# Tuning a minibinder against a 4Fe-4S ferredoxin-type protein

The starting design is an 89-residue helical minibinder, and its target is a 4Fe-4S ferredoxin-type domain-containing protein from Eubacteriales.

Target sequence: MQDYIFATITGQVVFDYERCRQCEGKPCVASCPAGVLKLEGDVPVLAMDAEQVRKGKCTECLACELECHFQGAGGLKIELPIPGLDALMGVK

Starting binder sequence: SRDFVSFLKKHLKETVKRISEHPIEDVEELIIKQLLSLLKILEYSEEEDKKEIKSIIKTFARNVRKIVSKRGSKKIEKIIEYVLDILNN

Predicted starting complex, target first:
């Protein structure tokens, strides 16, 4: 379930807060080199204006998703449009 | 920025380590997304950083290829060849 979404340069970051509330360390917050995330209670939110993030404060480096996957509860996903991916992957 | 370039190098080194420590099926989607996002990062980077970022991406792609060649993921191998072909031209 998508509870919080913010736009990036080419895509968006999507949070499942049910999973995030179960996440002990919230490793996504510290992982961001631009500091775009903070904790509000027991879930991550933007630490800065959404327009700054959409315009490029988030570089789409995926560090937050990777930390969330390996050290967290998996509630953070980055959705990126990748043109031609299906053809490249050889989809049936 | 030099701070972001340094971060990216460290982040990708750590990512290679984690890939090697997990079953491919657990990380395949993340690997593919990371490889393709790096092409976007290069595109949007400052001209002065492009050479070093390109080198960092090539190193990551080659290290991932070494890991996945032992484990036989054709999807990841195709993406790696695509990325390396772009970066070598």
């Amino acid at each position: 379930m998508q509870d919080y979404i913010f736009a990036t340069i080419t895509g968006q970051v999507v949070f499942d807060y049910e999973r995030c509330r179960q996440c002990e360390g919230k490793p996504c917050v510290a992982s961001c080199p631009a500091g775009v995330l903070k904790l509000e209670g027991d879930v991550p939110v933007l630490a800065m204006d959404a327009e700054q993030v959409r315009k490029g404060k988030c570089t789409e480096c995926l560090a937050c998703e990777l930390e969330c996957h390996f050290q967290g509860a998996g509630g953070l996903k980055i959705e990126l449009p990748i043109p031609g991916l299906d053809a490249l992957m050889g989809v049936k | 920025s030099r701070d972001f370039v340094s971060f990216l190098k460290k982040h990708l080194k750590e990512t290679v380590k984690r890939i090697s420590e997990h079953p491919i099926e657990d990380v395949e989607e993340l690997i593919i997304k990371q490889l393709l996002s790096l092409l976007k990062i290069l595109e949007y980077s400052e001209e002065e950083d492009k050479k070093e970022i390109k080198s960092i991406i090539k190193t990551f792609a080659r290290n991932v290829r070494k890991i996945v060649s032992k484990r036989g993921s054709k999807k990841i191998e195709k993406i790696i060849e695509y990325v390396l072909d772009i970066l070598n031209n």

Binder helix 1 lays Phe4, Phe7 and His11 against a patch around target Pro33, Cys61 and Ala63, while its Arg18 pairs with target Glu67. Helix 2 runs from target Phe70 past Leu62 to Ile9, with binder Lys33 and Gln34 hydrogen bonding to the target's backbone. Helix 4 covers target Leu88 and Met89.

Every structure and effect described here comes from structure prediction, with no binding measured. Each mutant is compared with its parent, the best binder design up to that point.

## Phenylalanine 7 to glycine, lysine 33 to tyrosine, tyrosine 44 to methionine

Predicted binding drops sharply with these mutations. Gly7 has no side chain to cover target Cys61 and Ala63. Tyr33 packs on target Leu62, Leu80 and Ile82 but gives up the salt bridge to target Glu65. Either loss could be responsible, while Met44 keeps the contact with target Ile9.

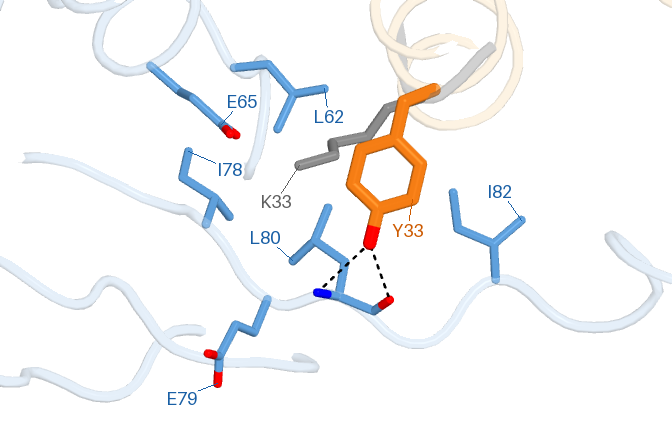
Lysine 33 to tyrosine near target Leu62, Glu65, Leu80 and Ile82, with the old side chain gray, the new one orange and target residues blue. Here and below, any dashes link polar atoms that lie close in one sampled model; the description keeps to bonds found in a majority of the models.

## Arginine 18 to threonine, glutamine 34 to arginine, lysine 78 to arginine

This variant of the parent is a much weaker predicted binder. Thr18 still touches target Phe70 but cannot pair with target Glu67. Arg34 keeps glutamine's contacts, and Arg78 gains a hydrogen bond to target Leu88's backbone. The lost salt bridge may matter, as may arginine's bulk at binder position 34.

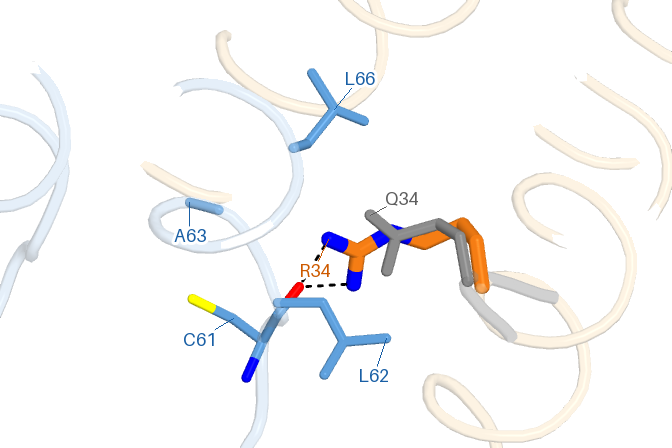
Glutamine 34 to arginine, beside target Cys61, Leu62, Ala63 and Leu66.

## Threonine 15 to leucine, histidine 22 to tryptophan, glutamine 34 to isoleucine

Against the target, this form is predicted to perform worse than the parent. Leu15 adds packing on target Leu66 and Phe70, and Trp22 stays on the latter. Ile34 cannot hydrogen bond to target Cys61's backbone, and packing thins elsewhere, so the added hydrophobic surface apparently fails to compensate.

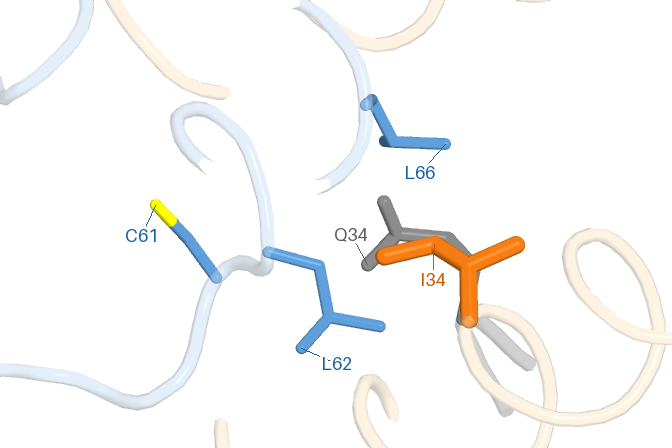
Glutamine 34 to isoleucine, beside target Cys61, Leu62 and Leu66.

## Serine 37 to threonine, lysine 75 to histidine, isoleucine 79 to threonine

Computed binding stays about level. Thr37's extra methyl group brings contact with target Leu80, and His75 hydrogen bonds to target Leu88's backbone, while Thr79 lets go of target Met89. Small gains and losses may cancel.

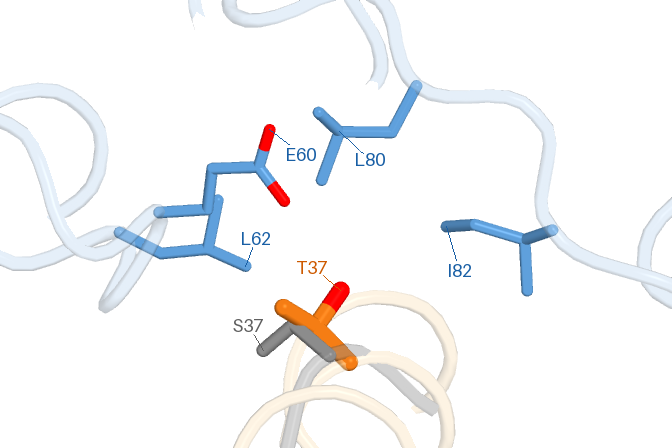
Serine 37 to threonine, among target Glu60, Leu62, Leu80 and Ile82.

## Phenylalanine 7 to tryptophan, aspartate 26 to alanine, isoleucine 32 to histidine

This mutant is modelled as a weaker binder than the parent. Trp7 covers the same patch as phenylalanine, and Ala26's backbone hydrogen bonds to target His69. His32 trades target Met89 for Leu85, placing a polar ring against a hydrophobic surface, which could be the cost.

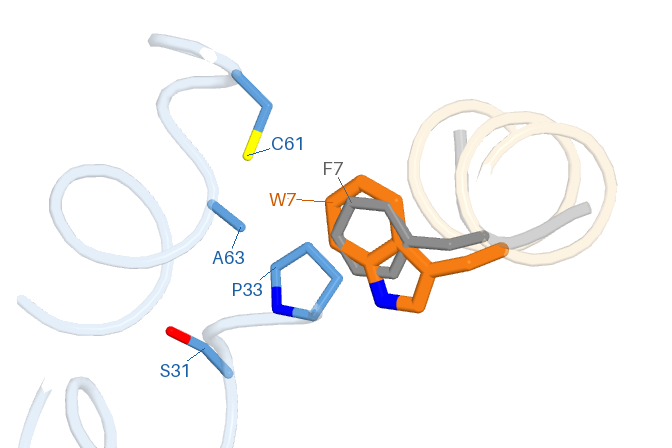
Phenylalanine 7 to tryptophan, facing target Pro33, Cys61 and Ala63.

## Histidine 11 to tyrosine, histidine 22 to threonine, lysine 40 to leucine

This form is expected to perform on a par with the parent. Tyr11 keeps histidine's packing and adds a hydrogen bond to target Cys61's backbone, and Thr22 still meets target Phe70. Leu40 replaces hydrogen bonds to target Thr10 and Pro81 with packing on Thr10, suggesting those bonds are dispensable.

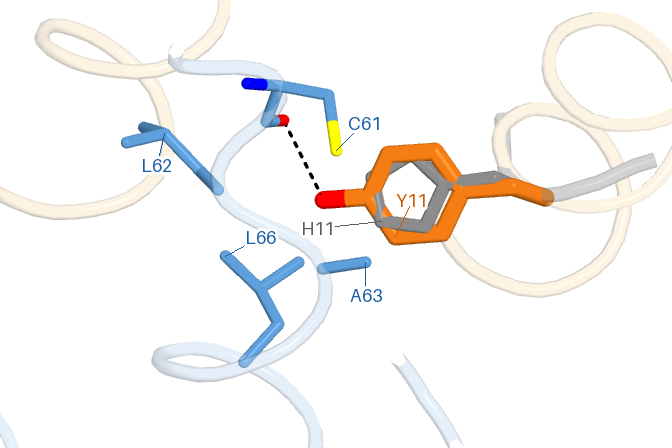
Histidine 11 to tyrosine, near target Cys61, Ala63 and Leu66.

## Leucine 30 to tyrosine, glutamine 34 to lysine, leucine 36 to phenylalanine

Modelled binding drops. Tyr30 leaves target His69 and hydrogen bonds to target Leu62's backbone, while Lys34 and Phe36 keep their predecessors' partners. The contacts offer no clear explanation, though a large ring at 30 or a charge at 34 may fit the binder's central helix poorly.

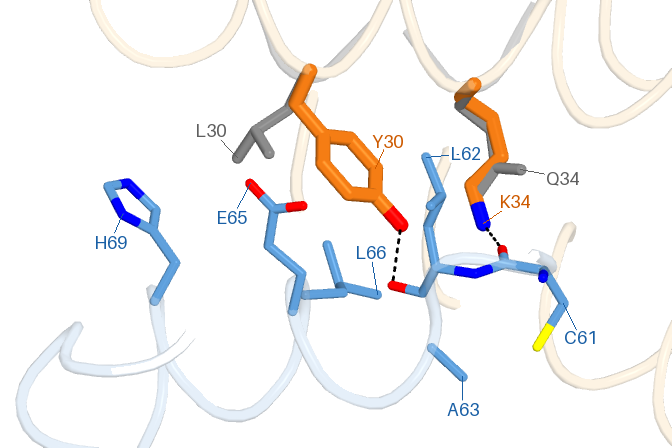
Leucine 30 to tyrosine and glutamine 34 to lysine, near target Cys61, Leu62, Leu66 and His69.

## Arginine 18 to asparagine, lysine 33 to isoleucine, glutamine 34 to histidine

As a variant of the parent, this is a far weaker predicted binder. The model cannot place it reliably, so no new contacts can be read. Removing the charges that paired with target Glu67 and Glu65, while also altering the partner of target Cys61, plausibly leaves too little to orient it.

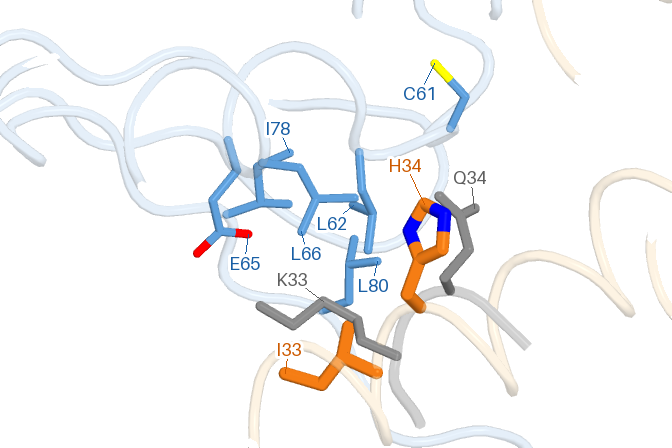
Lysine 33 to isoleucine and glutamine 34 to histidine, with target Cys61, Leu62, Glu65 and Ile78.

## Phenylalanine 7 to tryptophan, lysine 78 to alanine, isoleucine 79 to tryptophan

Predicted performance is about equal to the parent's. Trp7 again preserves its patch, so tryptophan looks tolerable there. Ala78 removes a side chain that only grazed the target. Trp79 swaps target Met89 for Ile82 and Leu85, but binder Leu36 loses its contact with that leucine, perhaps offsetting the gain.

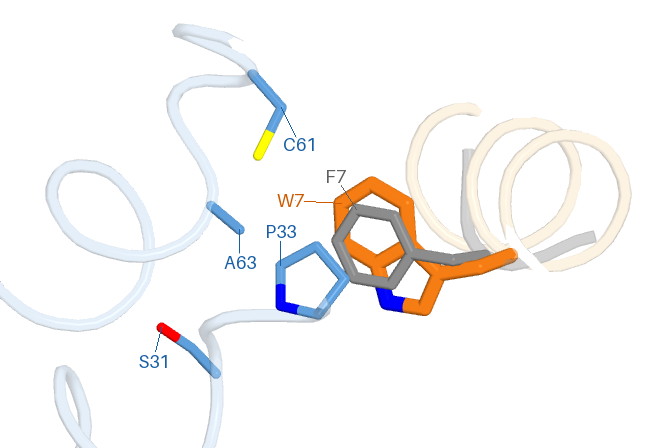
Phenylalanine 7 to tryptophan, with target Ser31, Pro33, Cys61 and Ala63.

## Lysine 33 to valine, serine 37 to leucine, isoleucine 41 to alanine

Expected binding falls steeply, and no dependable arrangement of the complex emerges. Val33 cannot form the salt bridge to target Glu65, Leu37 may crowd target Leu62, and Ala41 is probably too short to cover target Cys61. Their contributions cannot be separated.

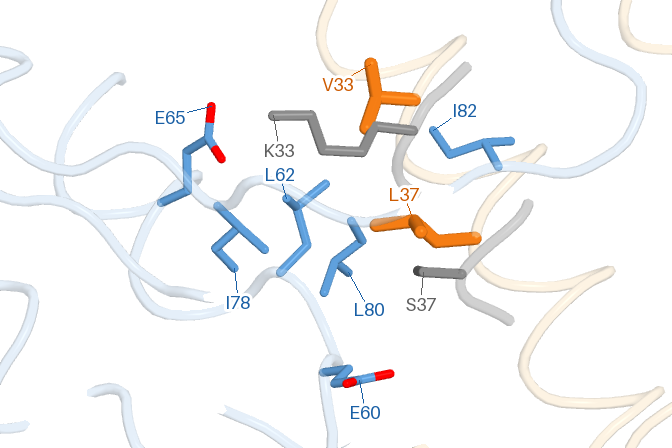
Serine 37 to leucine and lysine 33 to valine, with target Glu60, Leu62, Glu65 and Leu80.

## Phenylalanine 4 to leucine, glutamine 34 to methionine, leucine 36 to phenylalanine

This variant is predicted to bind about as well as the parent. Leu4 no longer holds the target, and Phe36 stays on target Ile82 and Leu85. Met34 packs on target Leu62 without the hydrogen bond to target Cys61. That bond thus seems optional, and an uncharged, unbranched shape may matter more.

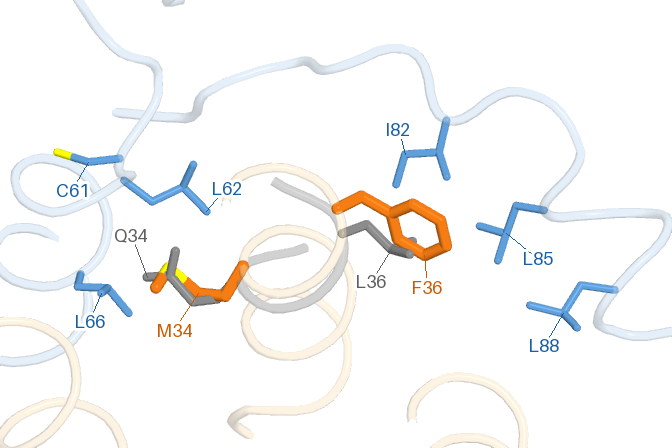
Glutamine 34 to methionine and leucine 36 to phenylalanine, near target Cys61, Leu62, Ile82 and Leu85.

## Aspartate 26 to glutamate, leucine 36 to phenylalanine, tyrosine 44 to methionine

This form is predicted to outperform the parent and replaces it, carrying all three mutations forward. Glu26, one carbon longer, packs on and hydrogen bonds to target His69, which aspartate only brushed. Phe36 and Met44 retain their hydrophobic partners. Both have appeared in mutants that brought no gain, making Glu26 an appealing but unproven explanation.

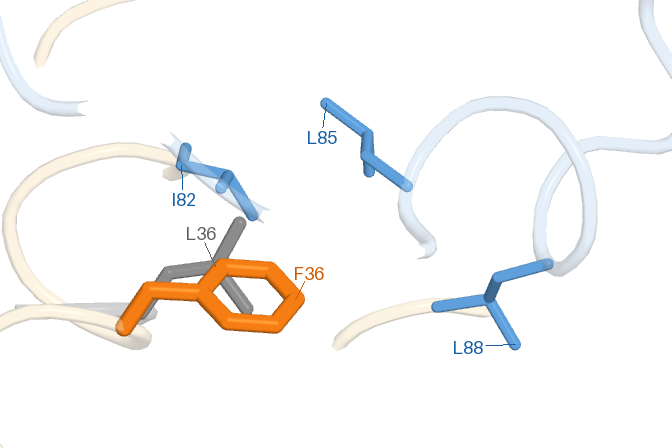
Leucine 36 to phenylalanine, against target Ile82, Leu85 and Leu88.

## Arginine 18 to tyrosine, valine 27 to isoleucine, lysine 40 to asparagine

Predicted binding rises, and this mutant becomes the parent. Tyr18 gives up the salt bridge to target Glu67, but packs on target Leu66 and Phe70 and hydrogen bonds to target Gln71. Its ring may compensate in a way threonine and asparagine cannot. Ile27 stays on target Phe70, while Asn40 sheds lysine's hydrogen bonds, again suggesting they matter little.

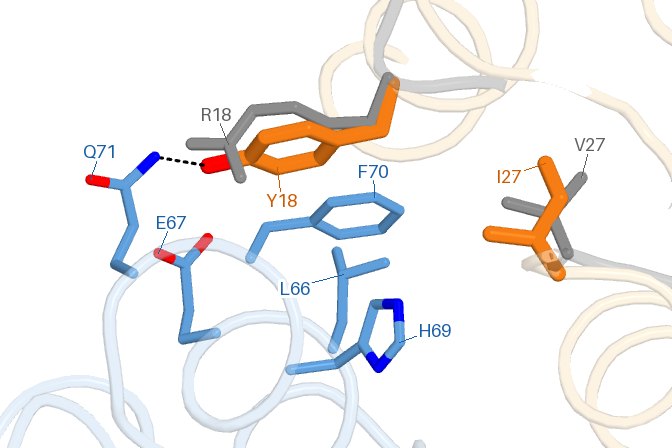
Arginine 18 to tyrosine and valine 27 to isoleucine, near target Leu66, Glu67, Phe70 and Gln71.

## Isoleucine 27 to valine, leucine 30 to isoleucine, isoleucine 32 to methionine

This variant is a far weaker computed binder than its parent. Val27 hardly reaches target Phe70, and Ile30 shifts from target Leu66 toward His69 and Phe70. Met32 gains packing on target Leu85 and Met89. Since valine served in earlier parents, the branching of Ile30 is a reasonable suspect.

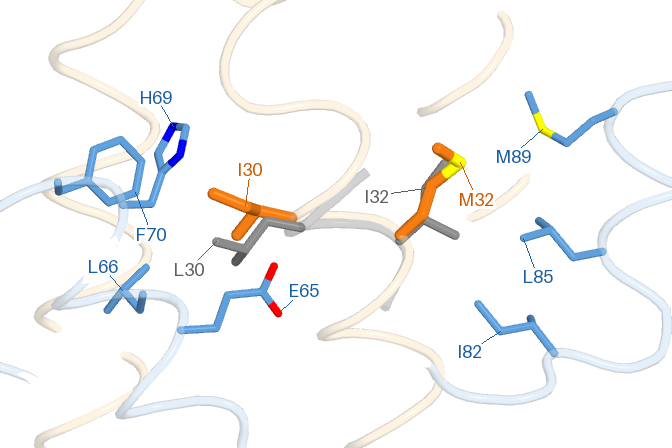
Leucine 30 to isoleucine and isoleucine 32 to methionine, near target Leu66, His69, Phe70, Leu85 and Met89.

## Threonine 15 to isoleucine, lysine 33 to glutamate, tyrosine 82 to arginine

Against the target, this form is modelled as performing much worse than the parent. Ile15 and Arg82 keep their contacts with target Leu66 and Leu88, respectively. Glu33 loses the hydrogen bond to target Ile78's backbone and puts a negative charge beside target Glu65. Attraction turned to repulsion is the likeliest cause.

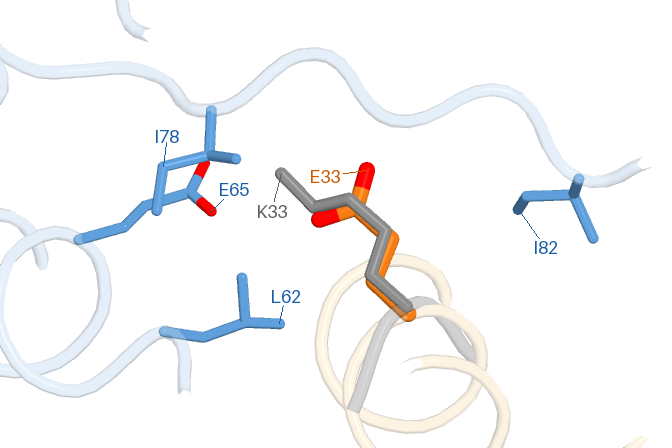
Lysine 33 to glutamate, near target Leu62, Glu65 and Ile78.

## Phenylalanine 7 to leucine, asparagine 40 to leucine, lysine 75 to threonine

Predicted binding drops a long way. Leu7 retains target Pro33 but leaves Cys61 and Ala63, Thr75 loses target Met89, and Leu40 remains peripheral. Binder Glu26 also disengages from target His69. As with glycine, the result suggests that binder position 7 needs a broad ring.

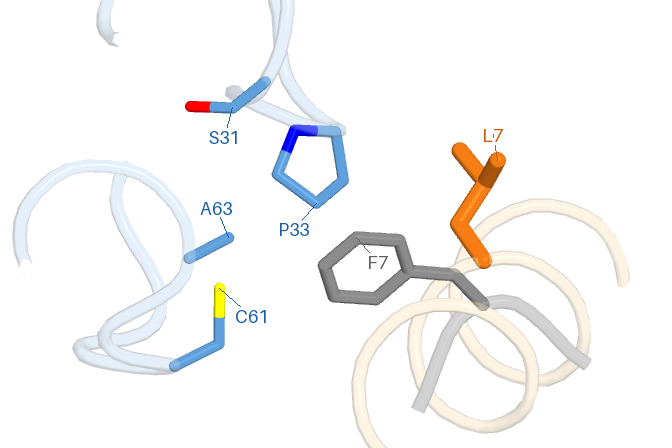
Phenylalanine 7 to leucine, facing target Pro33, Cys61 and Ala63.

## The resulting design and what the target wants

The best design overall carries Tyr18, Glu26, Ile27, Phe36, Asn40 and Met44. It has a confidently modelled interface and is predicted to bind far better than the starting design.

Final binder sequence: SRDFVSFLKKHLKETVKYISEHPIEEIEELIIKQLFSLLNILEMSEEEDKKEIKSIIKTFARNVRKIVSKRGSKKIEKIIEYVLDILNN

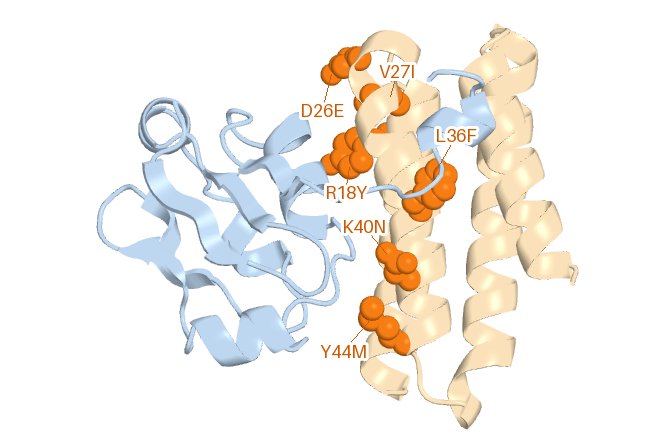
The whole final complex, with the target pale blue, the binder pale orange and side chains that differ from the start as orange spheres.

Because mutations come in groups, lessons about single positions remain inferences. The predictions favor lysine at binder position 33, pairing with target Glu65 and the backbone of Ile78, and an aromatic ring at binder position 7, over target Pro33, Cys61 and Ala63. Between these anchors, they favor leucine at binder position 30 and glutamine or methionine at 34.

Around target Leu66, His69 and Phe70, the preferred binder combination is Tyr18, Glu26 and Ile27. Binder Phe36 and Ile79 supply hydrophobic cover for target Ile82, Leu85 and Met89, and serine or threonine suits binder position 37. Positions 22 and 40 of the binder appear more forgiving.

On the binder, the predictions argue against shrinking Phe7, shortening residue 18, or putting a charged or branched side chain at 34. Above all, they discourage replacing Lys33, whether with a hydrophobic residue or with an acid facing target Glu65.